# Editing an antibody Fv against an acyl carrier protein

An isoleucine in a surface loop of this Planctomycetota acyl carrier protein offered the starting antibody a hydrophobic foothold among acidic and polar neighbors. All structures and outcomes described here were computed, and none was measured.

Target sequence: MMADEIRQAVRTHLLEDVLAGEDPSNLTDDMPLRTSGIIDSMGVIRLTGFLEQRFGIRVEAHETGVENTDTVDAIVSFVESKAD

Starting Fv: VH: QVQLQQSGTELMRPGASVKISCKAFGYSFTFSHINWMKQRPGQGLDWIGYILPLNGVTTNNRKFKGKATLTVDRSSSTAYMELSSLTSEDSAVYYCARQAPSTMSFDYWGQGTLVTVSA VL: DIVLTQSPTYLAVSLGQRATISCRASESVLYLGKNYMHWYQQKPGQPPKLLIYRASNLESGIPARFSGSGSRTDFTLTINPVETDDVATYYCQQNRLMISTFGSGTKLEIK

Numbering runs sequentially along each chain. Binder residues carry VH or VL, and unprefixed residues belong to the target.

Initially, VH L52 and VH L54 lay against that isoleucine, I38, while VH H33 and VH N55 hydrogen-bonded to the backbones of S36 and G37. CDR-H3 covered M31 and P32, and VL reached T35, V66, E67 and D70. Each candidate was built on the best design so far, the incumbent, and compared with it.

## VH M104I and VL Y31Q

VH M104I with VL Y31Q left predicted affinity about level, so the incumbent stayed. In CDR-H3, isoleucine covered P32 as methionine had. In CDR-L1, tyrosine had touched V66 and hydrogen-bonded to D70, whereas glutamine only grazed T35. VL L32 picked up V66 and D70, perhaps compensating, although the salt bridge from VL R54 to D30 also disappeared.

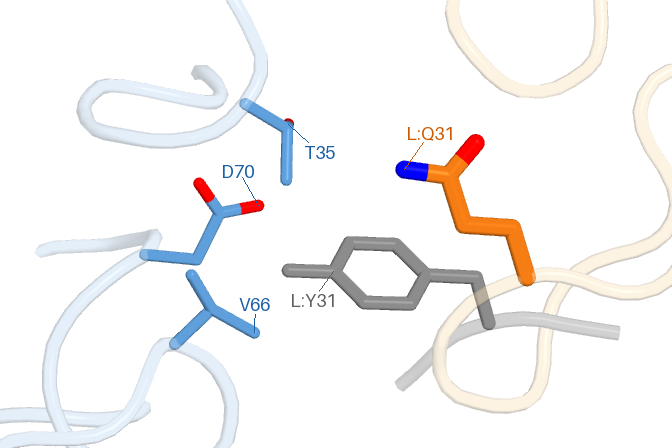
VL Y31Q near T35, V66 and D70, with the old side chain gray, the new one orange and target residues blue. Each close-up shows one of several predicted models, with close polar atoms joined by dashes; the text counts only contacts that most of the models share.

## VH F31I and VH S102I

Combining VH F31I and VH S102I was predicted to boost binding greatly, and this candidate became the incumbent. In CDR-H1, the smaller isoleucine kept E22 and N26 and traded L19 for M31. In CDR-H3, serine had only skimmed T28 and D30, while isoleucine settled against T28 and M31. VH T30 also gained a hydrogen bond to E22. Better nonpolar coverage of M31 may have helped, even as the VL bonds to D70 and D30 were lost, but neither edit was tested alone.

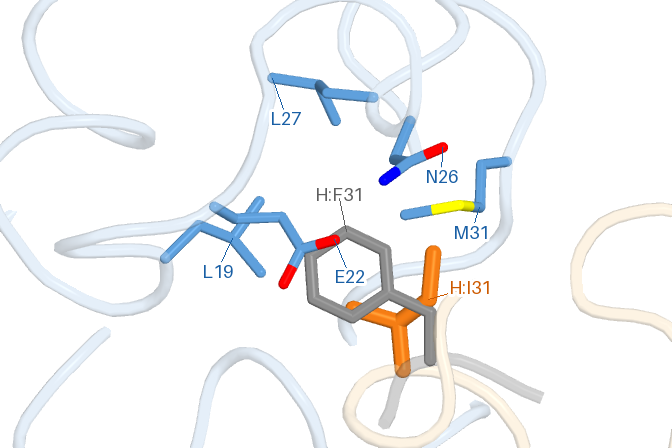
VH F31I beside L19, E22, N26 and M31.

## VH I31N and VH P101V

With VH I31N and VH P101V, the modelled interface deteriorated sharply. No reliable pose emerged, leaving the new contacts unknown. Both original residues had touched M31. Asparagine is more polar than isoleucine, and valine lacks proline's backbone restraint, so either could have unsettled that patch.

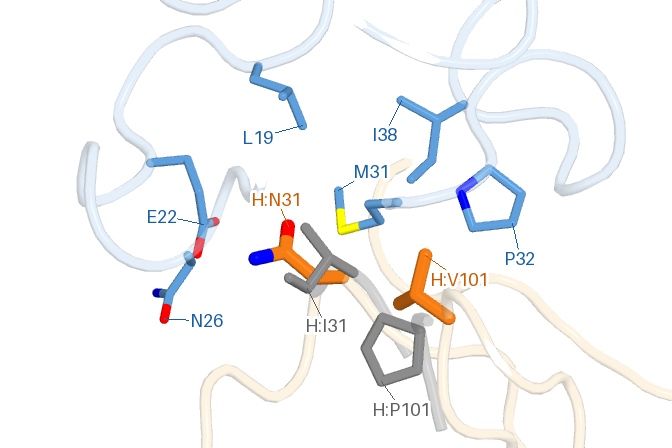
VH I31N and VH P101V overlaid on the earlier pose, near E22, N26, M31 and P32.

## VH V57L and VH A100D

Predicted affinity increased with VH V57L and VH A100D, and both were carried forward. In CDR-H2, the longer leucine reached G37, where valine had made no steady contact. Neither alanine nor aspartate at VH 100 engaged the target consistently, so the contacts left that edit's role unexplained. Elsewhere, VH S28 gained a hydrogen bond to N26, and VL Y31 settled against T35.

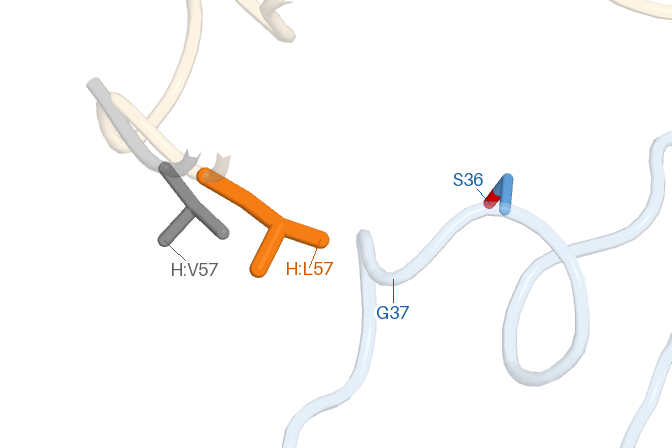
VH V57L next to S36 and G37.

## VH I31M and VH L52V

The modelled interaction got much weaker with VH I31M and VH L52V. The incumbent had held VH I31 against N26 and VH L52 against I38, but this candidate could not be placed with confidence. Both edits preserved hydrophobicity, which suggested that shape mattered: valine has less reach than leucine, and methionine is more flexible than isoleucine.

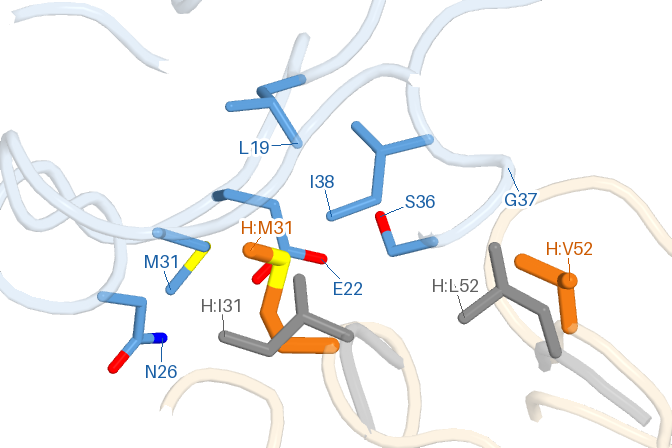
VH I31M and VH L52V with E22, N26, M31 and I38.

## VH L52M and VH M104D

VH L52M plus VH M104D was predicted to diminish binding severely. Again there was no dependable pose. Methionine replaced the branched leucine at I38, and aspartate replaced a side chain lying on P32 and S36. A charge would plausibly suit proline's nonpolar ring poorly, though either edit could have been responsible.

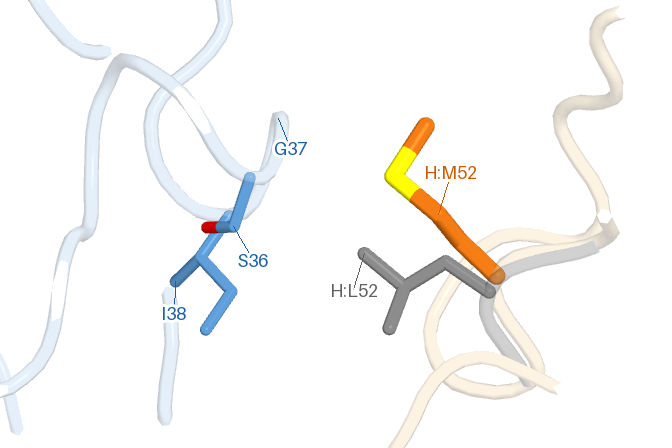
VH L52M overlaid on the earlier pose, beside S36, G37 and I38.

## VH L54G and VH P101S

Predicted affinity decreased steeply with VH L54G and VH P101S. Leucine had spanned L19 and I38, and glycine, having no side chain, held neither. Serine still touched M31 as proline had, while VL L32 lost V66. The stripped hydrophobic contact was the most visible explanation, although a looser CDR-H3 may have contributed.

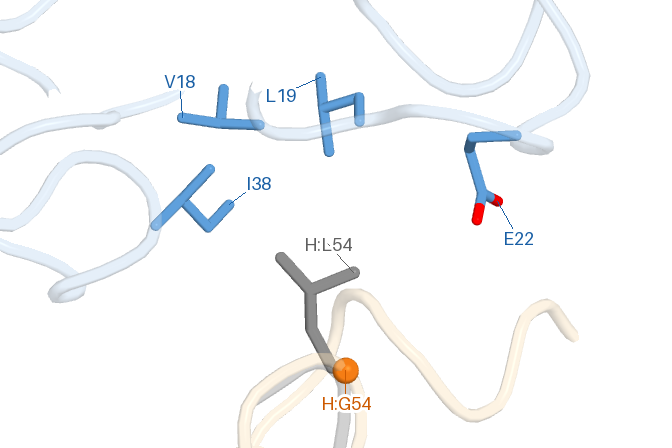
VH L54G near V18, L19, E22 and I38.

## VH G56L and VH I102T

The modelled interface improved with VH G56L and VH I102T, giving a new incumbent. Threonine turned isoleucine's nonpolar contact with T28 into a hydrogen bond and also rested against D30. Its hydroxyl plausibly suited this polar edge while preserving the branched shape. VH 56 made no steady contact before or after, so its contribution was unclear. The gain came despite losing the VH S28 bond to N26 and the VH L57 contact with G37.

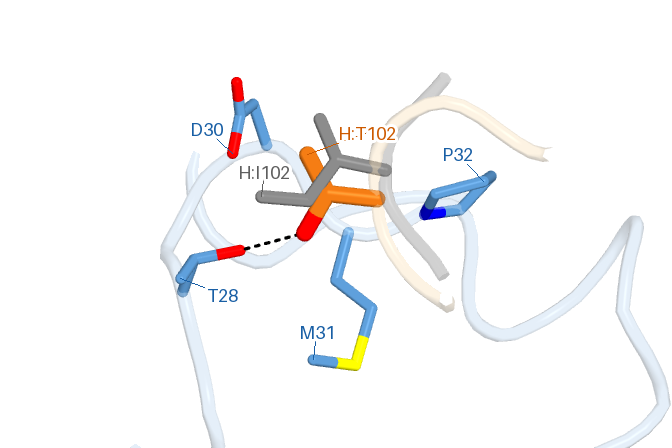
VH I102T beside T28, D30, M31 and P32.

## VH L52N and VH T102V

Introducing VH L52N and VH T102V made the modelled interaction far weaker. No trustworthy pose was found. Asparagine offered I38 a polar amide, and valine lacked the hydroxyl that had bonded to T28. Since nonpolar isoleucine had worked at VH 102, the edit at VH 52 seemed the likelier cause.

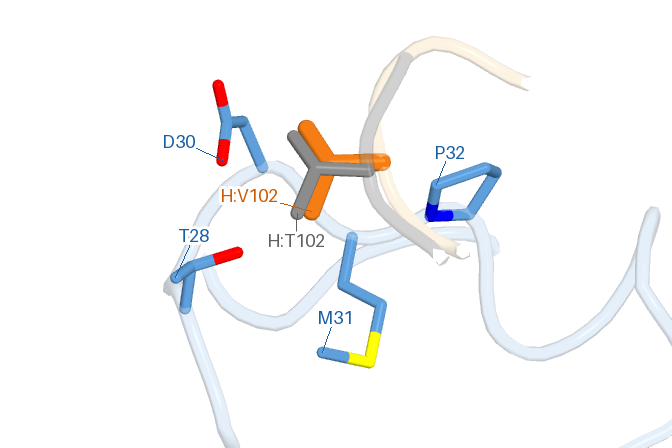
VH T102V overlaid on the earlier pose, near T28 and D30.

## VH T30V and VH T102Y

For VH T30V with VH T102Y, predicted affinity decreased markedly. Valine could not reproduce threonine's hydrogen bond to E22 and only brushed it. Tyrosine stayed against D30 and bonded to it instead of T28, while VL M98 lost T35. The new bond apparently did not make up for these losses.

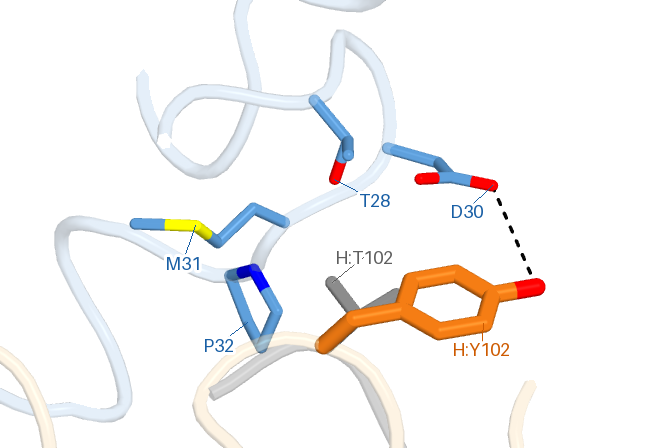
VH T102Y near T28, D30, M31 and P32.

## VH T102S and VL Y31V

VH T102S and VL Y31V together were predicted to diminish binding. Serine kept the T28 hydrogen bond but lost D30, suggesting that threonine's methyl group added useful bulk. Valine gave up tyrosine's faint contacts with T35 and V66, and VL M98 again lost T35.

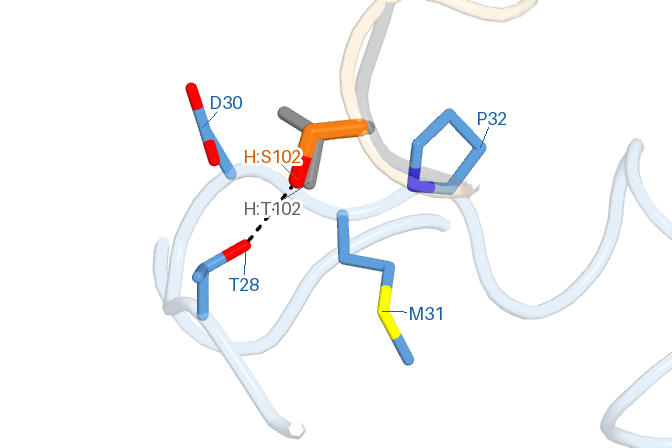
VH T102S beside T28 and D30.

## VH I31F and VH D100G

The modelled interface deteriorated badly under VH I31F and VH D100G. The restored phenylalanine touched L19 and E22 rather than E22 and N26, and the VH T30 bond to E22 vanished. That bond had first appeared when isoleucine came in, so the ring may have interfered with it. VH 100 still had no steady contact, but glycine could have loosened the loop.

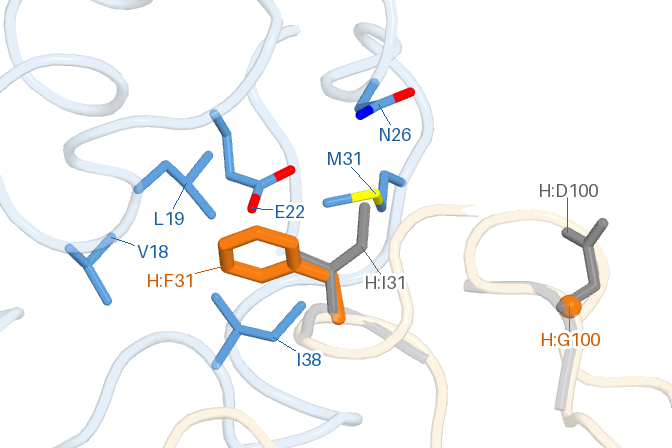
VH I31F and VH D100G, with L19, E22, N26 and M31.

## VH I31Y and VL Y31L

Pairing VH I31Y with VL Y31L greatly weakened the modelled interaction. The Fv adopted a different pose, in which the new tyrosine held none of isoleucine's contacts with E22 and N26. VL 31 moved from the fringe of T35 and V66 onto I38. As with phenylalanine, an aromatic ring may have fitted poorly at VH 31.

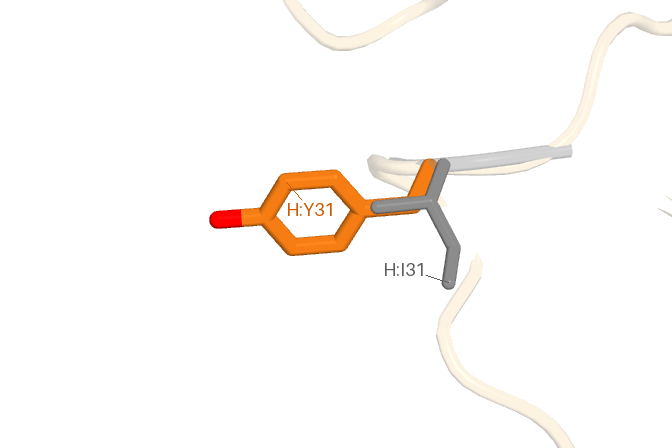
VH I31Y with the old binder overlaid on the new pose, and no target residue close enough to draw.

## VH T102G and VL L32S

Predicted affinity decreased with VH T102G and VL L32S. Glycine lost T28 and D30 and merely skimmed M31 and P32. In CDR-L1, leucine had covered V66, E67 and D70, whereas the small, polar serine only grazed V66. VL Y31 moved onto V66, apparently too little to compensate.

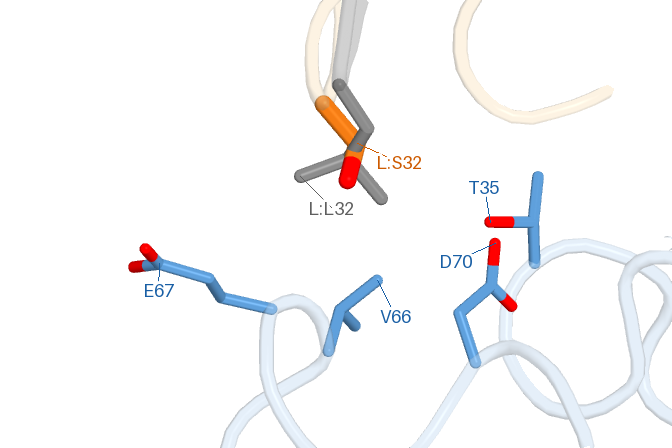
VL L32S near V66, E67 and D70.

## VH S28D and VH L52I

The modelled interaction became far weaker with VH S28D and VH L52I. The pose was too uncertain to assign contacts. VH S28 had been hydrogen-bonding to E22, which aspartate would be expected to repel. Isoleucine branches closer to the backbone than leucine and may have met I38 less well.

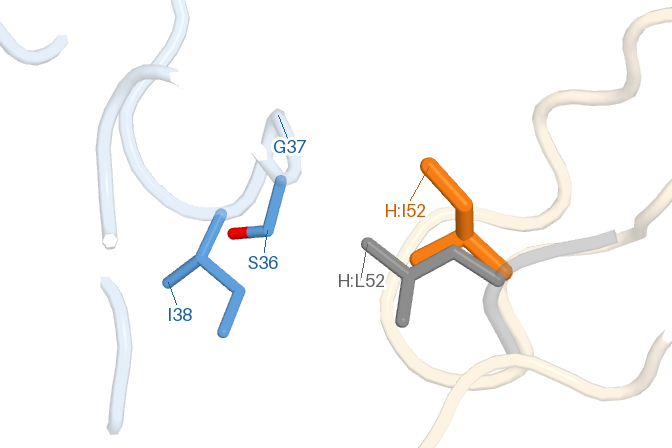
VH L52I overlaid on the earlier pose, beside S36, G37 and I38.

## The overall best design

The best design carried VH F31I, G56L, V57L, A100D and S102T, with VL unchanged. Its interface was modelled with confidence, and its predicted affinity was far above that of the starting Fv.

Final Fv: VH: QVQLQQSGTELMRPGASVKISCKAFGYSFTISHINWMKQRPGQGLDWIGYILPLNLLTTNNRKFKGKATLTVDRSSSTAYMELSSLTSEDSAVYYCARQDPTTMSFDYWGQGTLVTVSA VL: DIVLTQSPTYLAVSLGQRATISCRASESVLYLGKNYMHWYQQKPGQPPKLLIYRASNLESGIPARFSGSGSRTDFTLTINPVETDDVATYYCQQNRLMISTFGSGTKLEIK

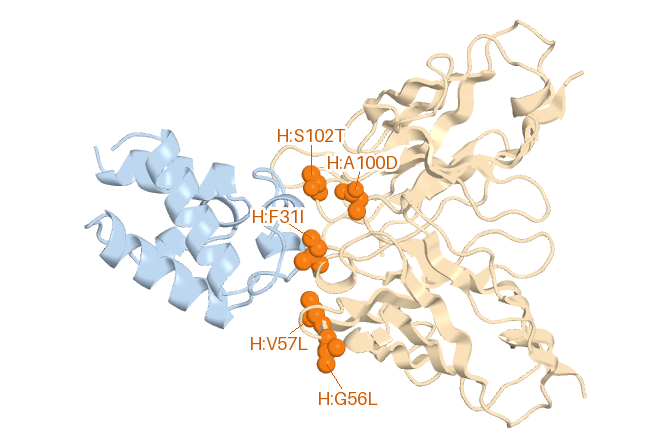
The final complex, with the target pale blue, the binder pale orange and the changed side chains as orange spheres.

## What this target wants from a binder

The predictions favored leucines at VH 52 and VH 54 against I38, with VH H33 and VH N55 bonding to the neighboring backbone. They also favored nonpolar cover from VH P101 on M31, VH M104 on P32, VL M98 on T35 and S36, and VL L32 around V66. Along the polar edge, the best design used isoleucine at VH 31 against E22 and N26, small hydroxyl residues at VH 28 and VH 30 for E22, and threonine at VH 102 for T28 and D30.

Candidates fared worse in the predictions when they replaced VH L52, put an aromatic ring at VH 31, trimmed contacting side chains, or placed an acid near E22 or P32. Because every edit came paired with another, these preferences remain inferences.